Side-chain replacements in a nanobody designed against a DUF2283 protein

The target, a DUF2283 domain-containing protein from Chthonomonadetes: MPSFELRYDEDNDVLEVTFASPDERLARSFALNDHIFLYADPSFNILAGMAFYNYSSLLLVSETELTELAGLSEAQRQACLNLLLDRPASLFFDLTDPDQLIARVIAPDLEPLVLSSYP

The starting nanobody: QVQLQESGGGLVQAGGSLRLSCAASGSTSGIIYMGWYRQAPGKEREFVAAITKGGVTAYADSVKGRFTISRDNAKNTVYLQMNSLKPEDTAVYYCAVFQFSGGFNYYWGQGTQVTVSS

Numbering runs sequentially along each chain, not by an antibody scheme. The site was largely hydrophobic. The binder's CDR3 lay against target strand residues Leu6, Tyr8 and Leu15, helical Tyr55 and Leu59, and loop residues Ala107, Pro108 and Leu110. CDR1 and CDR2 covered target Ser56 and Leu60 and reached the acidic Glu10, while the framework touched target Val114.

All structures and outcomes here are a model's predictions, plausible but never measured. Each variant was built on, and compared with, the best design so far, called the incumbent.

Variant 1. Tyr33Arg + Lys53Gly was a large predicted loss. In the binder, CDR1 Tyr33 had packed on target Leu59, Leu60 and Leu113, and CDR2 Lys53 had formed a salt bridge with target Glu10. The variant could not be placed reliably. A charge among leucines, the missing bridge, or both could have been responsible.

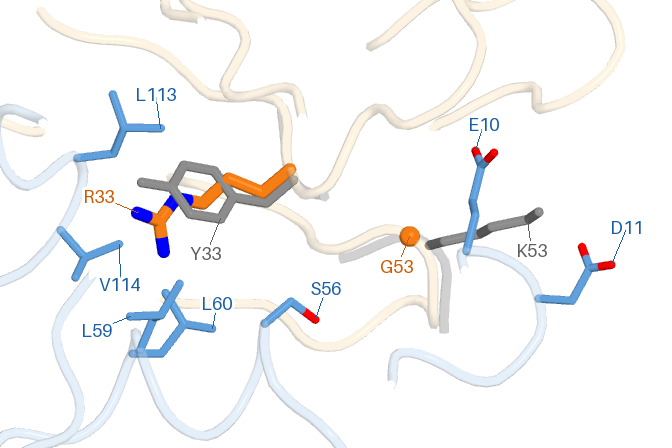
Tyr33Arg + Lys53Gly near target Glu10, Leu59, Leu60 and Leu113, with old side chains gray, new ones orange and target residues blue. In every panel, a dashed line is a polar contact in that particular model; a bond that most other predictions lack is treated as absent in the text.

Variant 2. Gly30Gln + Tyr106Arg left predicted binding about the same. The CDR1 glutamine kept the backbone hydrogen bond to target Glu10, packed on target Tyr8 and hydrogen-bonded to its backbone. In CDR3, arginine lost the tyrosine's faint touch on target Leu113. The added contacts brought no net benefit, and the starting design stayed.

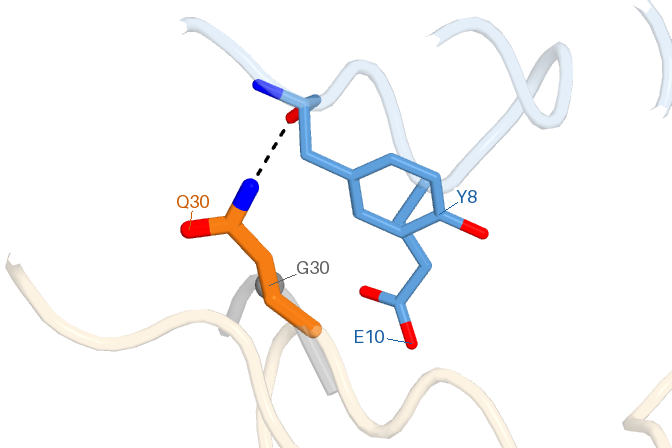
Gly30Gln beside target Tyr8 and Glu10.

Variant 3. Phe98Leu + Tyr106Leu, both in CDR3, was predicted to strengthen binding and became the incumbent. Binder Phe98 had packed on target Leu59, Ala107 and Leu110, whereas its successor only grazed Leu59. Binder Leu106 settled against target Leu113, which the tyrosine had hardly reached. Smaller aliphatic side chains may have fitted this greasy surface better, though neither replacement could be credited alone.

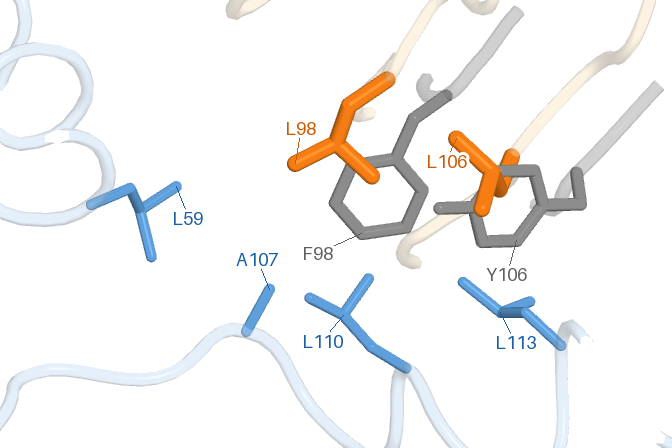
Phe98Leu + Tyr106Leu with target Leu59, Ala107, Leu110 and Leu113.

Variant 4. Gly30Tyr + Phe100Met was inferior by the score. Binder Tyr30 kept the backbone bond to target Glu10 and added packing there, while CDR3 Met100 met target Leu6 and Tyr8 as phenylalanine had. Framework Tyr37 also gained contact with target Leu113. These contacts did not explain the loss, although a flexible methionine may replace a flat ring poorly.

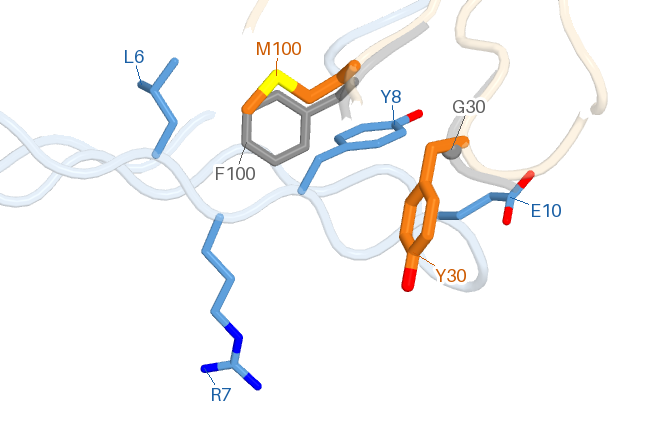
Gly30Tyr + Phe100Met near target Leu6, Tyr8 and Glu10.

Variant 5. Lys53Arg + Leu98Tyr weakened predicted binding. The arginine formed salt bridges with target Glu10 and Asp11, where lysine had bridged only Glu10, and the tyrosine restored packing on target Leu59 and Ala107. The binder also shifted, suggesting that the bulkier side chains made their contacts at the expense of the overall fit.

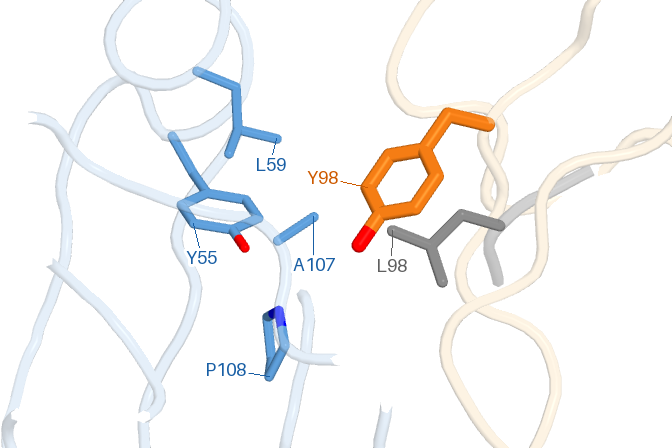
Leu98Tyr among target Tyr55, Leu59, Ala107 and Pro108.

Variant 6. Ser29Asn + Ala58Ile was predicted to be very harmful. Binder position 29, in CDR1, still only brushed target Glu10, and position 58, in CDR2, still packed on target Leu60. A branched isoleucine may have crowded that leucine, but the unchanged contacts offered no explanation.

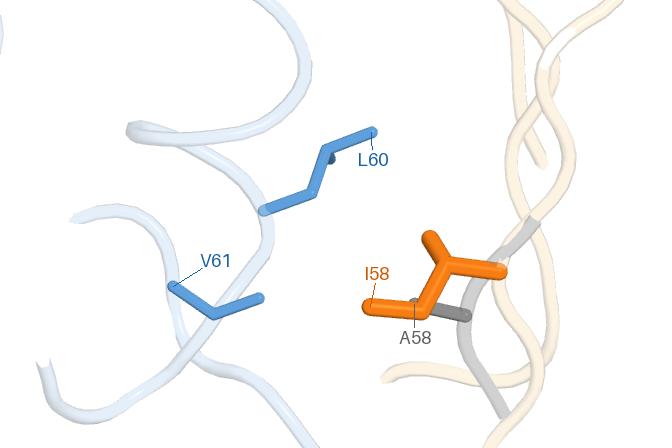
Ala58Ile next to target Leu60 and Val61.

Variant 7. With Ile31Leu + Phe104Gln, predicted binding was much weaker. Binder position 31, in CDR1, remained marginal to target Glu10. CDR3 Phe104 had nestled among target Leu6, Leu15, Tyr55, Ala107 and Pro108; glutamine kept only Tyr55 and Ala107, hydrogen-bonding to the former. That bond probably could not repay the removal of a ring from a hydrophobic pocket.

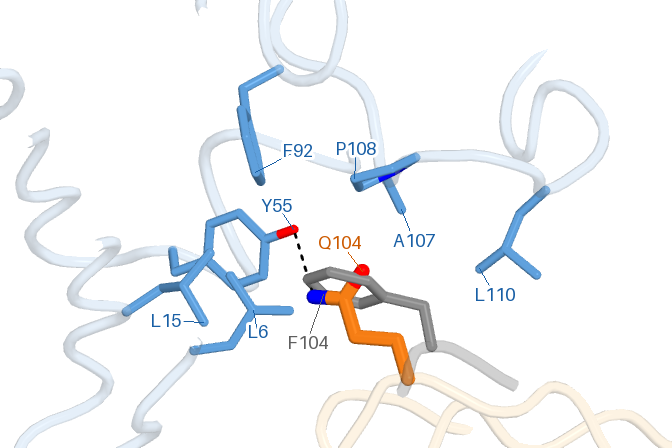
Phe104Gln amid target Leu6, Leu15, Tyr55, Ala107 and Pro108.

Variant 8. Ser29Asn + Thr57Ile was a predicted loss. The asparagine, like serine, scarcely reached target Glu10, and binder position 57, in CDR2, had no stable contact before or after. Yet the binder moved, perhaps through altered loop shape. Ser29Asn had now appeared in two losses, making it a suspect without isolating it.

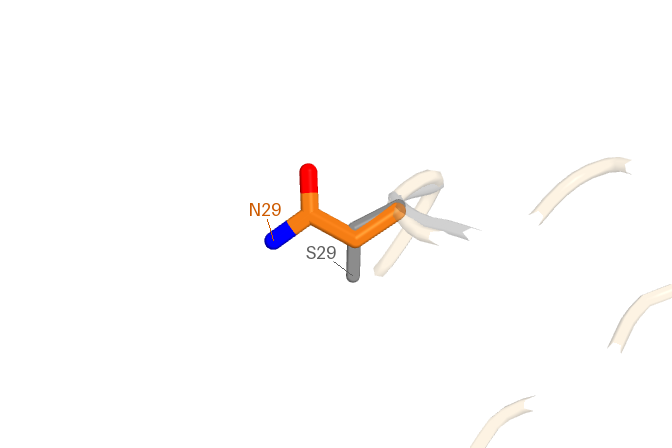
Ser29Asn, with the old binder laid onto the new pose and no target residue near enough to draw.

Variant 9. Ile31Gly + Thr57Val was predicted to weaken binding. Binder Gly31 made a backbone hydrogen bond to target Glu10, which isoleucine had only skimmed, while Val57 stayed clear of the target. Glycine may have loosened CDR1, but the contacts themselves showed no cause.

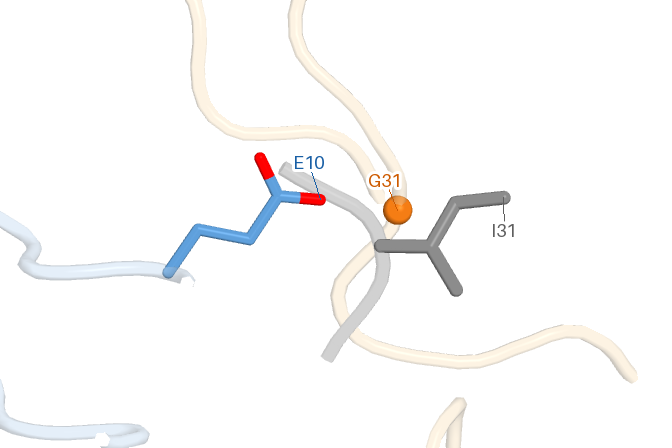
Ile31Gly beside target Glu10.

Variant 10. Ser29Asp + Phe100Tyr proved inferior by the score. The aspartate put a negative charge close to target Glu10. The tyrosine preserved packing on target Leu6 and Tyr8 and hydrogen-bonded to the Leu6 backbone, while binder Phe104 picked up target Leu110. Repulsion may have outweighed these additions, though Asn29 had also accompanied losses without carrying a charge.

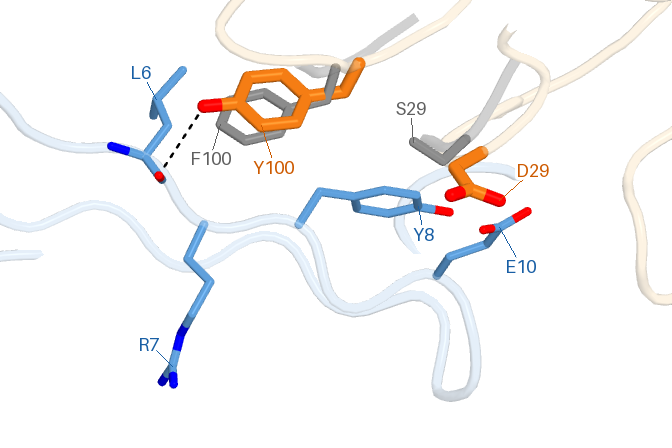
Ser29Asp + Phe100Tyr near target Leu6, Tyr8 and Glu10.

Variant 11. Tyr33Val + Thr52Pro was a predicted gain and became the incumbent. Binder Tyr33 had by then packed only on target Leu60; valine reached Ser56 and Leu113 as well. The CDR2 proline retained threonine's contacts with target Ser56 and Leu60, although binder Ala58 left Leu60.

The framework also engaged the target's C-terminal tail. Binder Tyr37 packed on target Tyr118, binder Glu44 hydrogen-bonded to target Ser117, and binder Arg45 bonded backbone to backbone with target Tyr118. A smaller side chain and a stiffer loop may together have allowed closer seating.

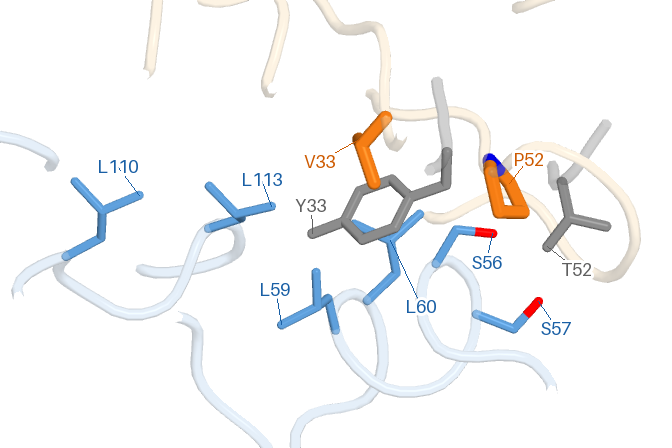
Tyr33Val + Thr52Pro with target Ser56, Leu60 and Leu113.

Variant 12. Ile32Met + Phe100Trp was predicted to be harmless but no improvement, so the incumbent stayed. The CDR1 methionine kept target Tyr8 and Tyr55 but released Ser56, and tryptophan still covered target Leu6 and Tyr8. Binder Lys53 exchanged its salt bridge to target Glu10 for a hydrogen bond to that residue's backbone and left target Asp13. The bridge thus seemed dispensable here.

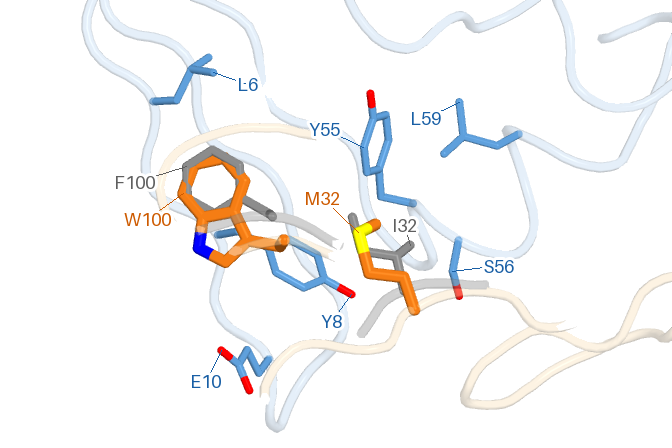
Ile32Met + Phe100Trp against target Leu6, Tyr8, Tyr55 and Ser56.

Variant 13. Predicted binding was weaker with Gly54Ala + Phe100Ala. Binder position 54, in CDR2, kept its backbone hydrogen bond to target Ser57, but Ala100 touched only target Tyr8, abandoning Leu6. Binder Phe104 gained target Phe92, while the new framework contacts with the tail disappeared. A methyl group was probably too small to cover the strand.

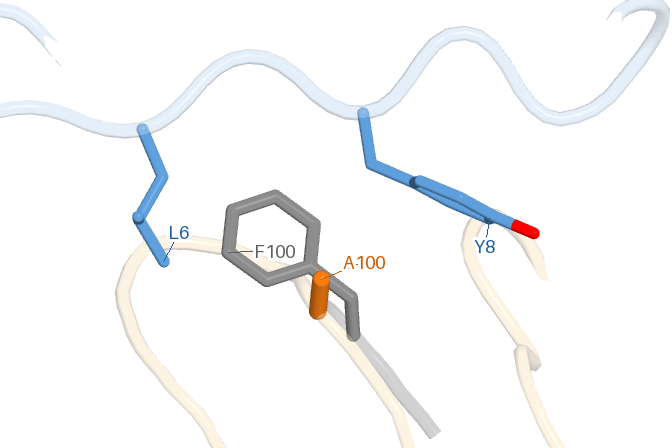
Phe100Ala facing target Leu6 and Tyr8.

Variant 14. Gly55Pro + Leu98Tyr was predicted to be harmful. The CDR2 proline lost glycine's light touch on target Ser57. The tyrosine packed on target Leu59, Ala107, Leu110 and Leu113, where leucine had made only glancing contacts. Binder Ala58 and Phe104 regained target Leu60 and Leu110 respectively, but the framework let go of the tail. As in variant 5, a ring at binder position 98 accompanied more local packing and a poorer result.

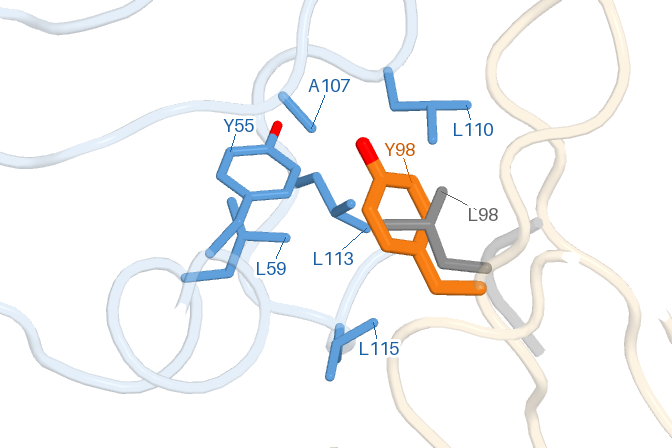
Leu98Tyr among target Leu59, Ala107, Leu110 and Leu113.

Variant 15. Leu98His + Leu106Phe was far inferior by the score. Histidine pressed a polar ring against target Leu110 and Leu113, which leucine had only grazed. Phenylalanine met target Leu115 instead of Leu113 and Tyr118, and the framework again lost its hold on the tail. Together with variant 3, this suggested that the two positions suited leucines better than rings.

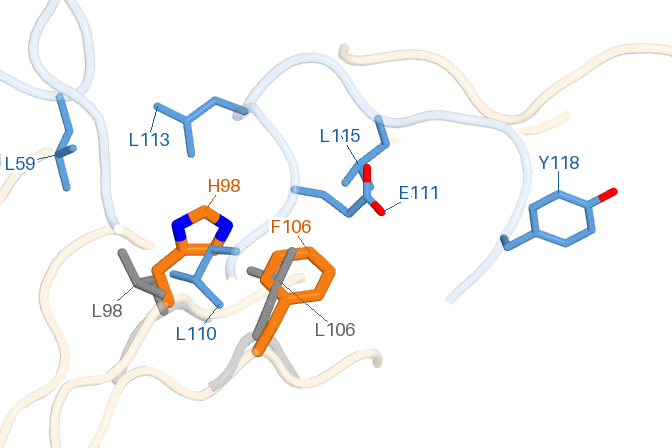
Leu98His + Leu106Phe near target Leu110, Leu113, Leu115 and Tyr118.

Variant 16. Gly30Arg + Ile51Val made no clear difference to predicted binding and was not kept. Arginine packed on target Glu10 in place of glycine's backbone bond, forming no salt bridge despite the opposite charges. Binder position 51, in CDR2, still only skimmed target Leu60. Binder Glu46 gained target Ser116 while binder Ile32 lost target Tyr55, changes that may have offset each other.

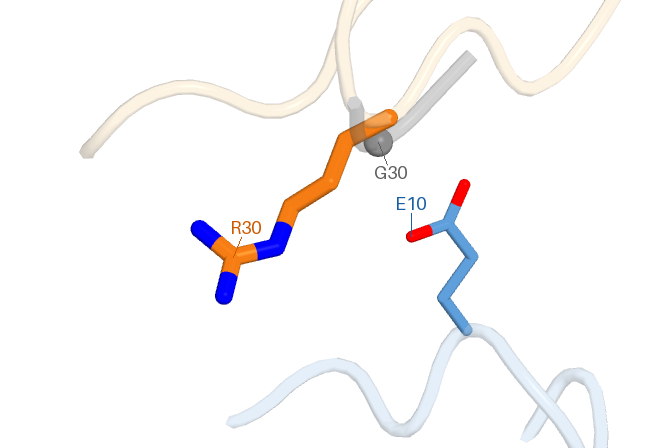
Gly30Arg beside target Glu10.

Variant 17. Val33Leu + Pro52Thr was about level by the score, leaving the incumbent in place. Leucine kept target Ser56 and Leu60 and traded Leu113 for Leu59. Threonine packed as proline had, and binder Ala58 returned to target Leu60. The framework's tail contacts vanished at no evident cost, so neither they nor the proline appeared essential.

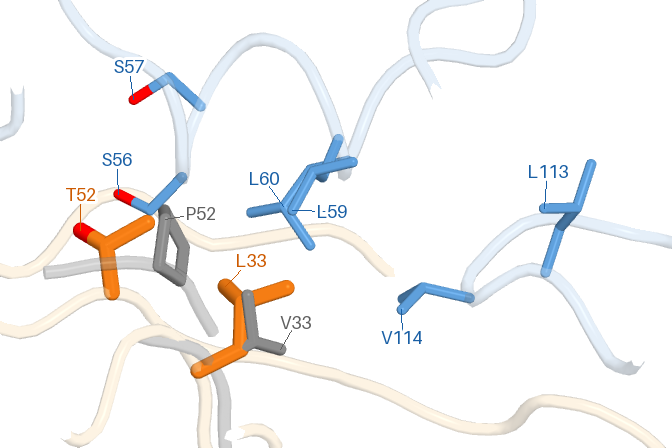
Val33Leu + Pro52Thr with target Ser56, Leu59, Leu60 and Leu113.

Variant 18. Ile32Leu + Ala50Leu was superior by the score and became the incumbent. Binder Leu32 kept target Tyr8 and Tyr55 while giving up Ser56. In CDR2, alanine had touched only target Leu60, whereas leucine spanned Leu60 and Leu113. Filling the space between two hydrophobic side chains was a plausible cause, though the replacements were not tested separately.

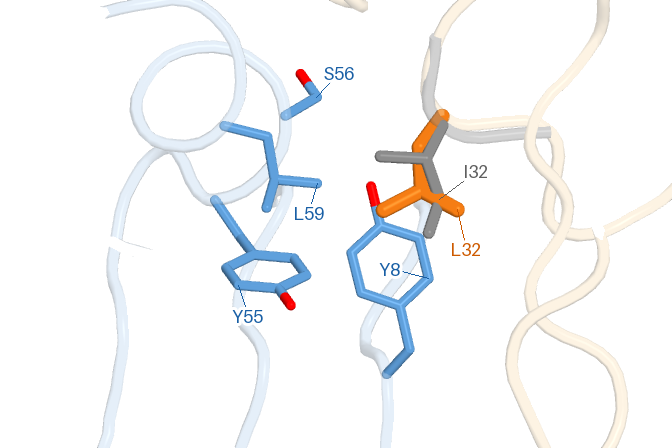
Ile32Leu against target Tyr8, Tyr55, Ser56 and Leu59.

Variant 19. Ser29Gln + Leu32Asn was predicted to weaken binding severely. Binder Ser29 had lain at the fringe near target Glu10, and binder Leu32 had packed on target Tyr8 and Tyr55. No dependable arrangement of the complex emerged. A polar amide probably suited those rings poorly, although every change at position 29 had also accompanied a loss.

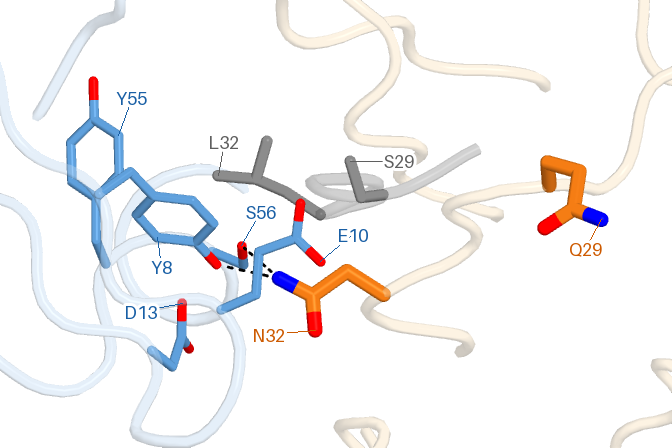
Ser29Gln + Leu32Asn near target Tyr8, Glu10 and Tyr55.

The best design was variant 18, with a confidently modelled interface and far stronger predicted binding than the start. It carried Ile32Leu + Tyr33Val + Ala50Leu + Thr52Pro + Phe98Leu + Tyr106Leu.

Its sequence: QVQLQESGGGLVQAGGSLRLSCAASGSTSGILVMGWYRQAPGKEREFVALIPKGGVTAYADSVKGRFTISRDNAKNTVYLQMNSLKPEDTAVYYCAVLQFSGGFNLYWGQGTQVTVSS

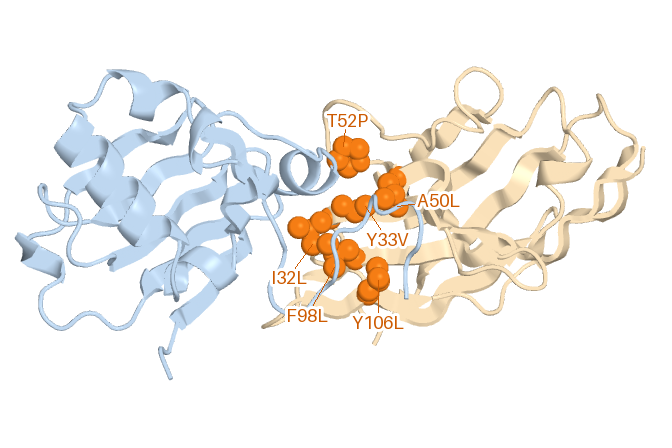
The final complex, with the target pale blue, the binder pale orange and side chains that differ from the start as orange spheres.

For this target, the predictions favored well-fitted hydrophobic packing, though paired replacements left each position's share uncertain. Aromatic rings suited two binder positions: Phe104 in the pocket around target Leu15 and Tyr55, and Phe100, or perhaps tryptophan, over target Leu6 and Tyr8. Binder position 32 favored a nonpolar side chain against target Tyr8 and Tyr55. The target's leucine-rich patch, centered on Leu60 and Leu113, favored aliphatic partners: valine or leucine at binder position 33, leucine at 50, 98 and 106, and proline or threonine at 52.

Around this core, the backbones of binder Gly30, Lys53 and Gly54 hydrogen-bonded to target Glu10, Ser56 and Ser57 respectively, and the framework lay along the target's tail. The predictions argued against polar or charged side chains at binder positions 32, 33 and 104, rings at 98 and 106, and alanine at 100. They also counselled caution with binder Ser29, Ile31, Thr57 and Ala58, whose replacements appeared only in losses. Extra hydrogen bonds and salt bridges were no reliable route to stronger predicted binding.